# Side-chain swaps in a minibinder against a bacterial MaoC family dehydratase

The target is a bacterial MaoC family dehydratase, possibly a single domain of the full protein. Its site combines an exposed strand edge, the loop that follows it and a neighbouring helical surface.

Target sequence: MKSKKTFGVNLDKIQIGMQESYSCIITEEQVVKFAELSGDKNPIHLDEQYASKSRYKKRLAHGLFCASFFSAMFGTKLPGEGCVYANQKLYFKRPIYIGDMVEASIEVLKIDYAKKKVIFKTICRVKNKIAIDGEAEIFIP

Starting binder, 64 residues: GEFDYDPDDDNSYFGKVDLDAKDPDSAKVLALMAAGSAFVLLKNGKITKEDMDEIFAEVAALMS

A model of the two together, with the target as the first chain:
């Protein structure tokens, strides 16, 4: 029996319109840990009294933390292990609060077979409204 | 200008980020997003806590 190491996703298995999604309730623990990791300790994320005096009235999740759900899907579901994050555009349209249920989704919009690149629509929704919009470019070696 | 936020307008936004992996600062932010995903992967049983701690340590070193 020959052992062969499998390298990454096969571009030929990817089709326009393929989708994946992930849903998660944003917790205080996640936000505190992401603040530590990123160094973004803005009190709008961490201090309830400070946030209550802001225009948002409650602590916000970091937009980048919520966008990280796209990275999880790229690396484990579609395209899968071995892909390379080349570009990401994000538009933060609505605040996301601690306690919100976030639905993150990715959808294949375009495939450039010559350059081995896949363009994804990337969206986070809360209560069926878009909170984060964007596009990602994923390279498949 | 392009941060003209209106919560009733689906075309408005209050923040924009454009990350290109060839730019070193963007690459650090993309790495940070990958580390943030570790919480999802741990919860779904795809990695261990030790794996997550290693990812965080690598990203923290990059961000320093």

The binder's strand pairs with the target backbone at Q88, L90 and F92. Its first helix lies across target residues including F34, L64, F65 and S68, and its second helix reaches K33 and L37.

All structures and effects here come from computational prediction, and none has been confirmed by experiment. Each variant is compared with the reference, the best design so far, which is initially the starting binder. Swap positions always refer to the binder.

## The paired strand and the helical face

Should the binder carry G to V at position 15 and G to I at position 36, its affinity is predicted to fall. Binder G15 forms a backbone hydrogen bond with target F92, while G36 lies just off target F34, F65 and S68. The variant has no reliable pose, but branched side chains may crowd places where glycine permits a close approach.

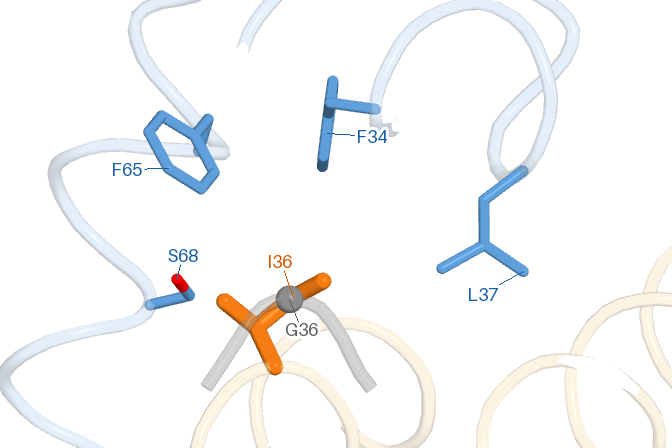
G to I at position 36 near target F34, L37, F65 and S68, with the old side chain gray, the new one orange and target residues blue. Each close-up shows one of several predicted models, with close polar atoms joined by dashes; only those that persist from model to model count as bonds in the text.

As far as predicted binding goes, F to Y at position 3 with D to E at position 51 is neutral. Neither original residue holds a steady contact. The new tyrosine only grazes target R55 and the glutamate makes no lasting contact, so the reference stays.

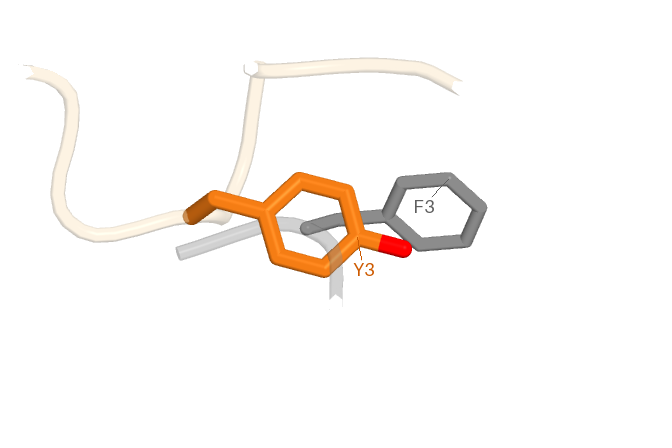
F to Y at position 3, with the old binder overlaid on the new pose and no target residue close enough to draw.

Against the reference, L to Q at position 32 with M to G at position 33 is predicted to give a far poorer binder. Binder L32 rests on target F34, L37 and S38, and M33 on L64, A67, S68 and Y85. No dependable pose remains, plausibly because a polar amide and a glycine cannot replace this hydrophobic packing.

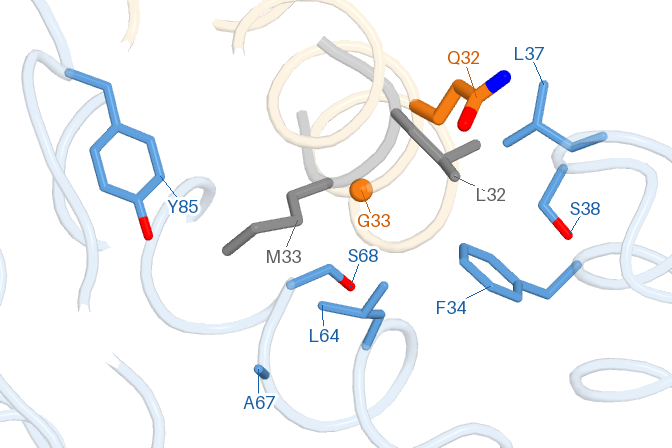
L to Q at position 32 and M to G at position 33, with target F34, L37, S38, L64, A67, S68 and Y85.

With S to N at position 37 and E to K at position 54, affinity is expected to hold steady, and the reference is kept. The serine touches target S71 and A72, whereas the asparagine meets S68, F69 and A72. Binder L19, V40 and L41 lose some packing, and position 54 stays clear of the target.

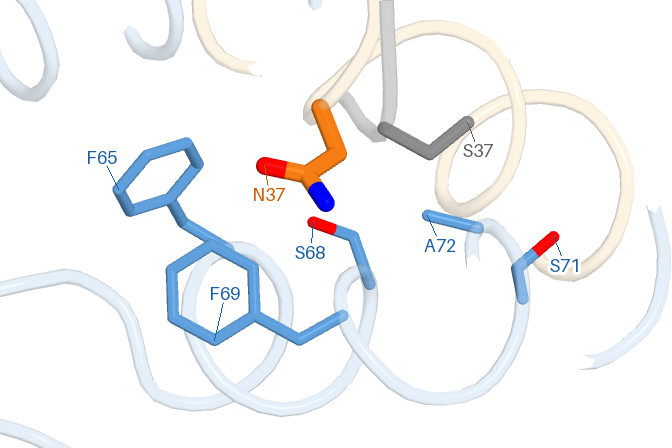
S to N at position 37, with target F65, S68, F69, S71 and A72.

For modelled binding, K to E at position 16 with L to H at position 19 is strongly detrimental. Binder K16 lies against target Y91, and L19 both packs against Q88 and pairs with its backbone. The variant's pose is uncertain, and either the charge reversal or the more polar residue at 19 could be responsible.

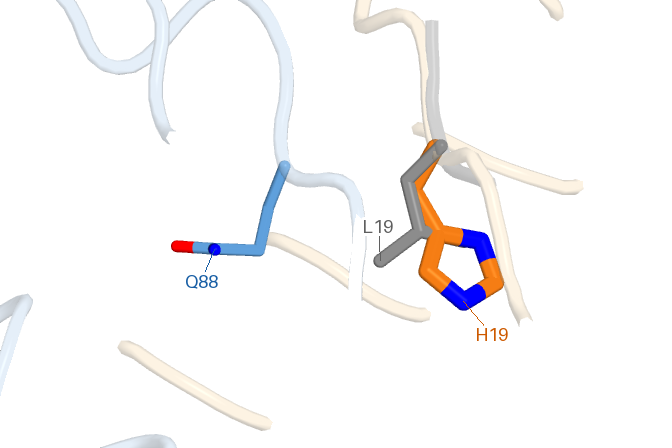
L to H at position 19, with target Q88.

L to N at position 19 with L to V at position 32 is predicted to leave the binder much weaker than the reference. The model cannot place it reliably. Asparagine offers target Q88 less nonpolar surface, and valine may be too short to cover F34, L37 and S38.

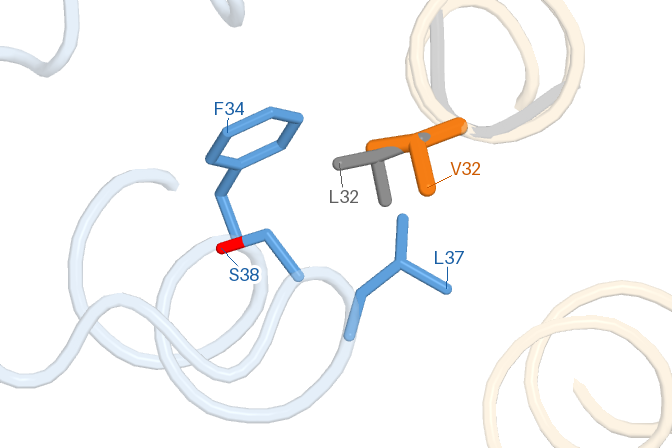
L to V at position 32, with target F34, L37 and S38.

Should the binder carry V to I at position 29 and F to I at position 56, its computed affinity holds steady, leaving the reference in place. I29 keeps the contact with target L64. Binder F56 lies on target K33 and L37, while I56 only brushes L37, suggesting that this ring is dispensable here.

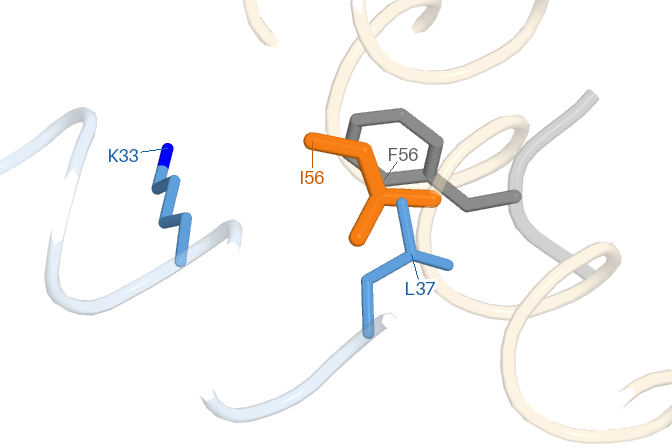
F to I at position 56, with target K33 and L37.

In terms of predicted binding, L to F at position 19 with F to K at position 39 is detrimental. Binder F39 sits against target K33 and F65, so lysine would remove aromatic packing and bring like charges together. Without a trustworthy pose, the effect of the larger residue beside target Q88 is unresolved.

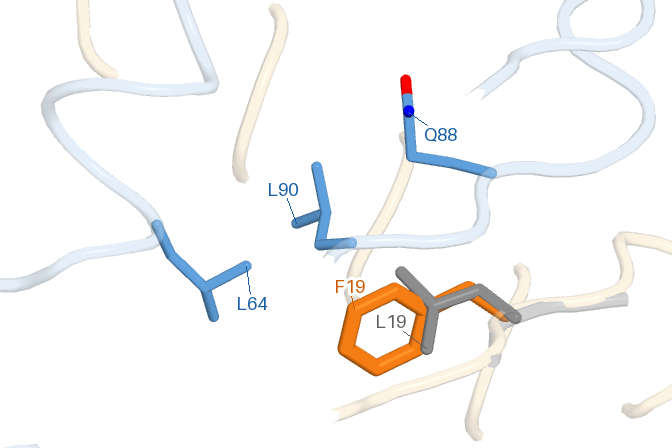
L to F at position 19, with target L64, Q88 and L90.

## The strand's flanks and the helix end near target Y22

Against the reference, A to R at position 21 with N to M at position 44 is predicted to give a better binder. R21 keeps the alanine's packing and backbone bond with target A86 and also reaches V84. M44 settles against target Y22, which the asparagine only skims. Either longer side chain could help by covering more surface, and this variant becomes the reference.

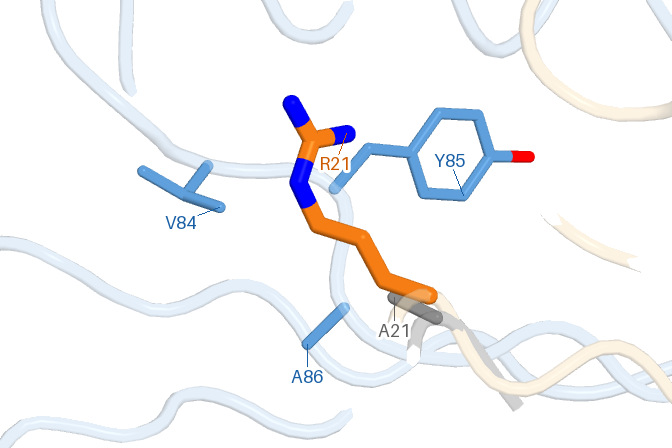
A to R at position 21, with target V84, Y85 and A86.

If the binder takes F to A at position 14 and S to Q at position 37, its affinity is expected to fall. A14 retains the backbone bond to target F92 but loses the ring's packing on F92, K93, R94 and P95. Q37 hydrogen-bonds to target S71, replacing a backbone bond to S68. The missing ring is the likelier cause, although binder D10 also loses its salt bridge to target R94.

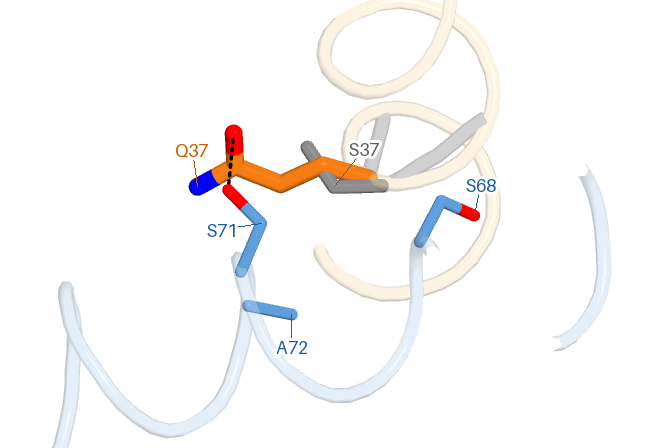
S to Q at position 37, with target S68, S71 and A72.

As far as computed binding goes, Y to P at position 13 with K to M at position 43 is detrimental. Proline gives up the tyrosine's contacts with target Y91 and K93. Binder F14 also loses its backbone bond to F92, suggesting that proline distorts the entry to the strand. Position 43 barely reaches target Y22 and Q30 in either form.

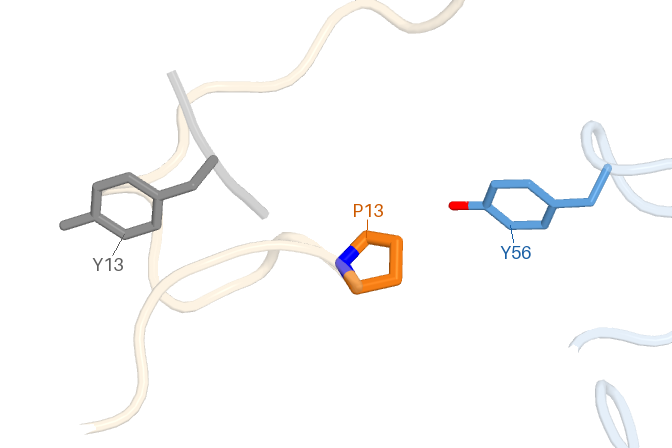
Y to P at position 13, with the old binder overlaid on the new pose and target Y56 drawn.

Relative to the reference, L to R at position 19 with F to V at position 56 is predicted to make a far poorer binder. No reliable pose shows what becomes of the contacts with target Q88, K33 and L37. Since isoleucine is tolerated at 56, suspicion falls mainly on the charge at 19.

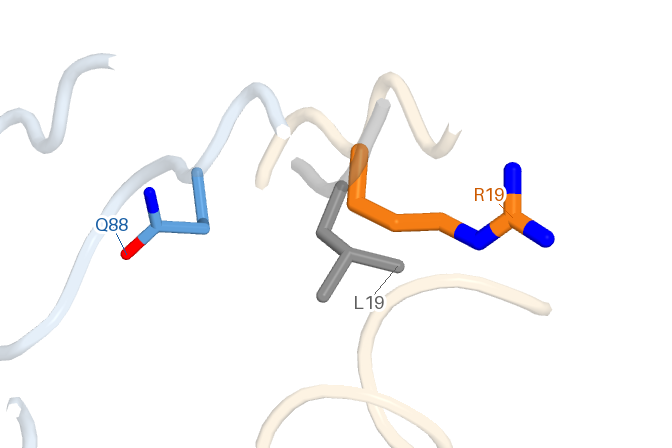
L to R at position 19, with target Q88.

Should the binder carry V to A at position 40 and K to E at position 43, its affinity is predicted to rise. A40 keeps the valine's contact with target Y22 but gives up F69 and A72. E43 packs against Y22 and hydrogen-bonds to it, where lysine makes only glancing contact. The new bond, perhaps helped by less bulk nearby, may explain the gain, and both swaps enter the reference.

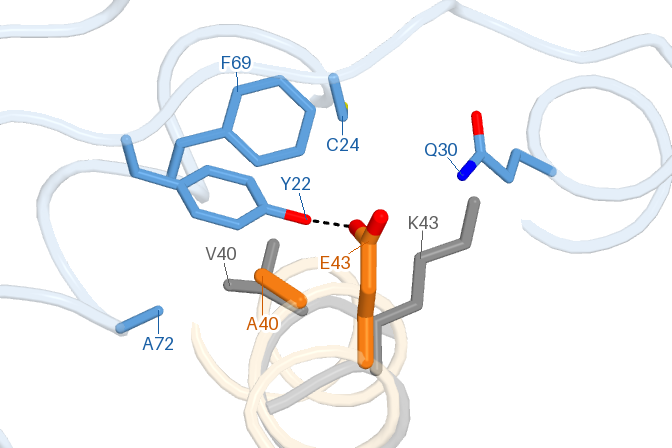
V to A at position 40 and K to E at position 43, with target Y22, C24, Q30, F69 and A72.

For expected binding, P to L at position 7 with S to A at position 37 is neutral, and neither is retained. L7 reaches target P95, where the proline has no steady contact. A37 packs less on target S68 but keeps the backbone bond to it and the contacts with S71 and A72, so the serine hydroxyl appears unnecessary.

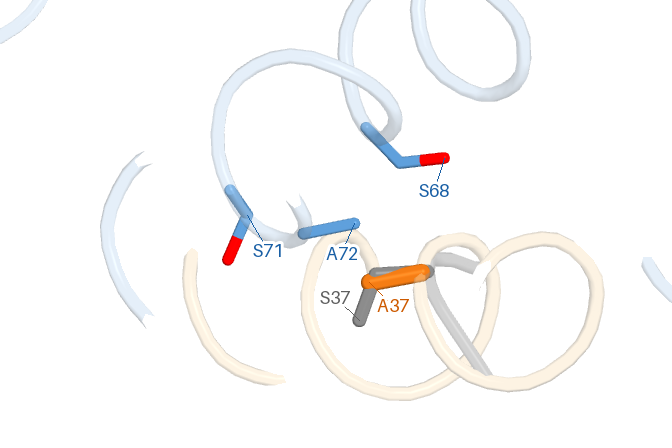
S to A at position 37, with target S68, S71 and A72.

Against the reference, D to E at position 8, A to W at position 40 and E to N at position 43 are predicted to give a poorer binder. Position 8 remains out of contact. W40 trades target Y22 for C24, I26, Q30, F65, F69 and A72, while N43 loses the hydrogen bond to Y22. The broader contact evidently does not compensate, and the bulky ring may itself crowd the helix.

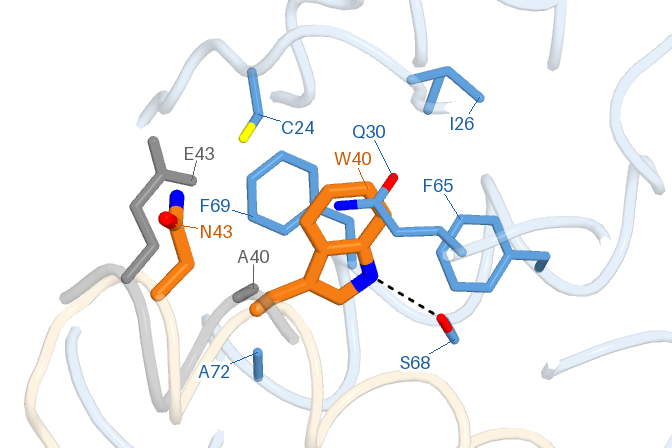
A to W at position 40 and E to N at position 43, with target C24, I26, Q30, F65, S68, F69 and A72.

## The surfaces around target K33 and Y85

With F to A at position 39 and F to Q at position 56, modelled affinity falls sharply. A39 loses the ring's contacts with target Q30, K33 and F65, and Q56 leaves K33 and only grazes L37. Binder S37 also loses its bond to target S68. Isoleucine at 56 sheds similar contacts harmlessly, which points toward position 39, though glutamine's polarity may contribute.

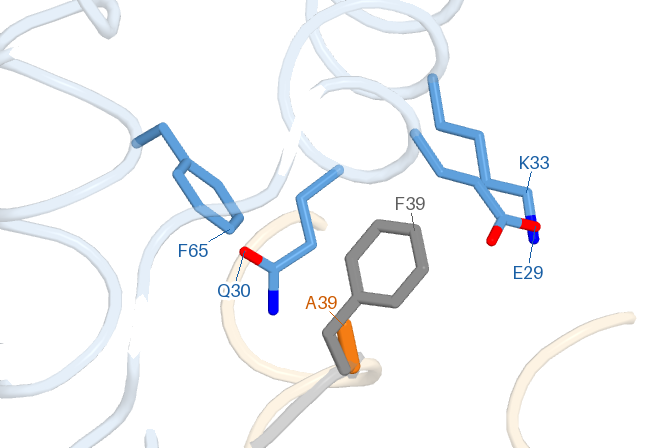
F to A at position 39, with target E29, Q30, K33 and F65.

As far as predicted binding goes, combining L to F at position 19, D to N at position 20 and R to Y at position 21 is beneficial. F19 keeps the leucine's interactions with target Q88 and adds Y85, which binder L30 no longer touches. Y21 preserves the contacts with V84 and A86 and extends to F139. Position 20 remains marginal beside target A86 and N87. Wider aromatic packing plausibly explains the gain, and all three swaps are kept. The result also suggests that K39 was the liability in the earlier F19 variant.

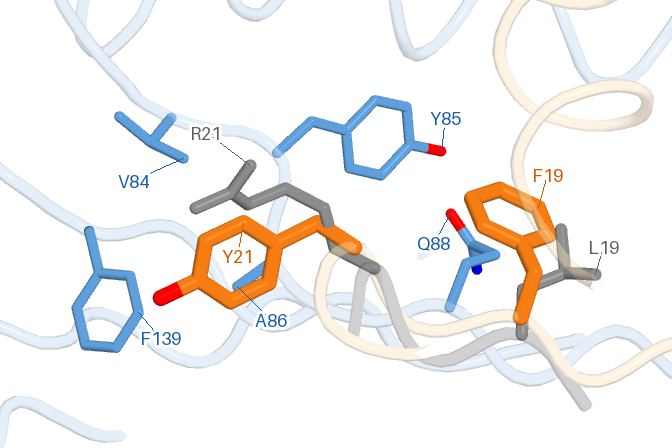
R to Y at position 21 and L to F at position 19, with target V84, Y85, A86, Q88 and F139.

## What the target wants from a binder

This last variant is the best overall, with a confidently modelled interface and far better predicted binding than the start. It carries the new residues F19, N20, Y21, A40, E43 and M44.

Final binder: GEFDYDPDDDNSYFGKVDFNYKDPDSAKVLALMAAGSAFALLEMGKITKEDMDEIFAEVAALMS

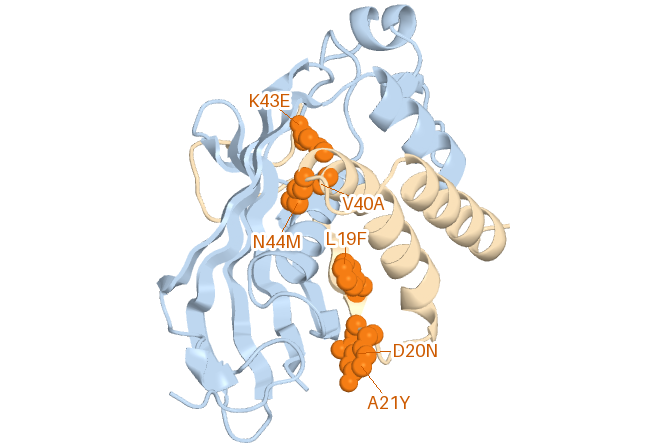
The whole final complex, with the target pale blue, the binder pale orange and side chains that differ from the start as orange spheres.

Because the swaps come in groups, preferences at single positions are inferences. The predictions favor a binder strand paired with the target backbone from A86 to F92. Aromatic residues at binder positions 13 and 14 cover target Y91 through P95, and those at 19 and 21 cover Y85, V84 and F139.

On the first helix, the predictions favor hydrophobic L32 and M33 against target F34, L37 and L64, and aromatic F39 against K33 and F65. Near target Y22, they favor a small residue at 40, a hydrogen-bonding glutamate at 43 and methionine at 44. Binder positions 29, 37 and 56 accept modest changes.

They disfavor proline at binder position 13, polar or charged residues at 19, and loss of hydrophobic bulk at 14, 32, 33 or 39. Tryptophan at 40 and branched side chains replacing the glycines at 15 and 36 are also best avoided.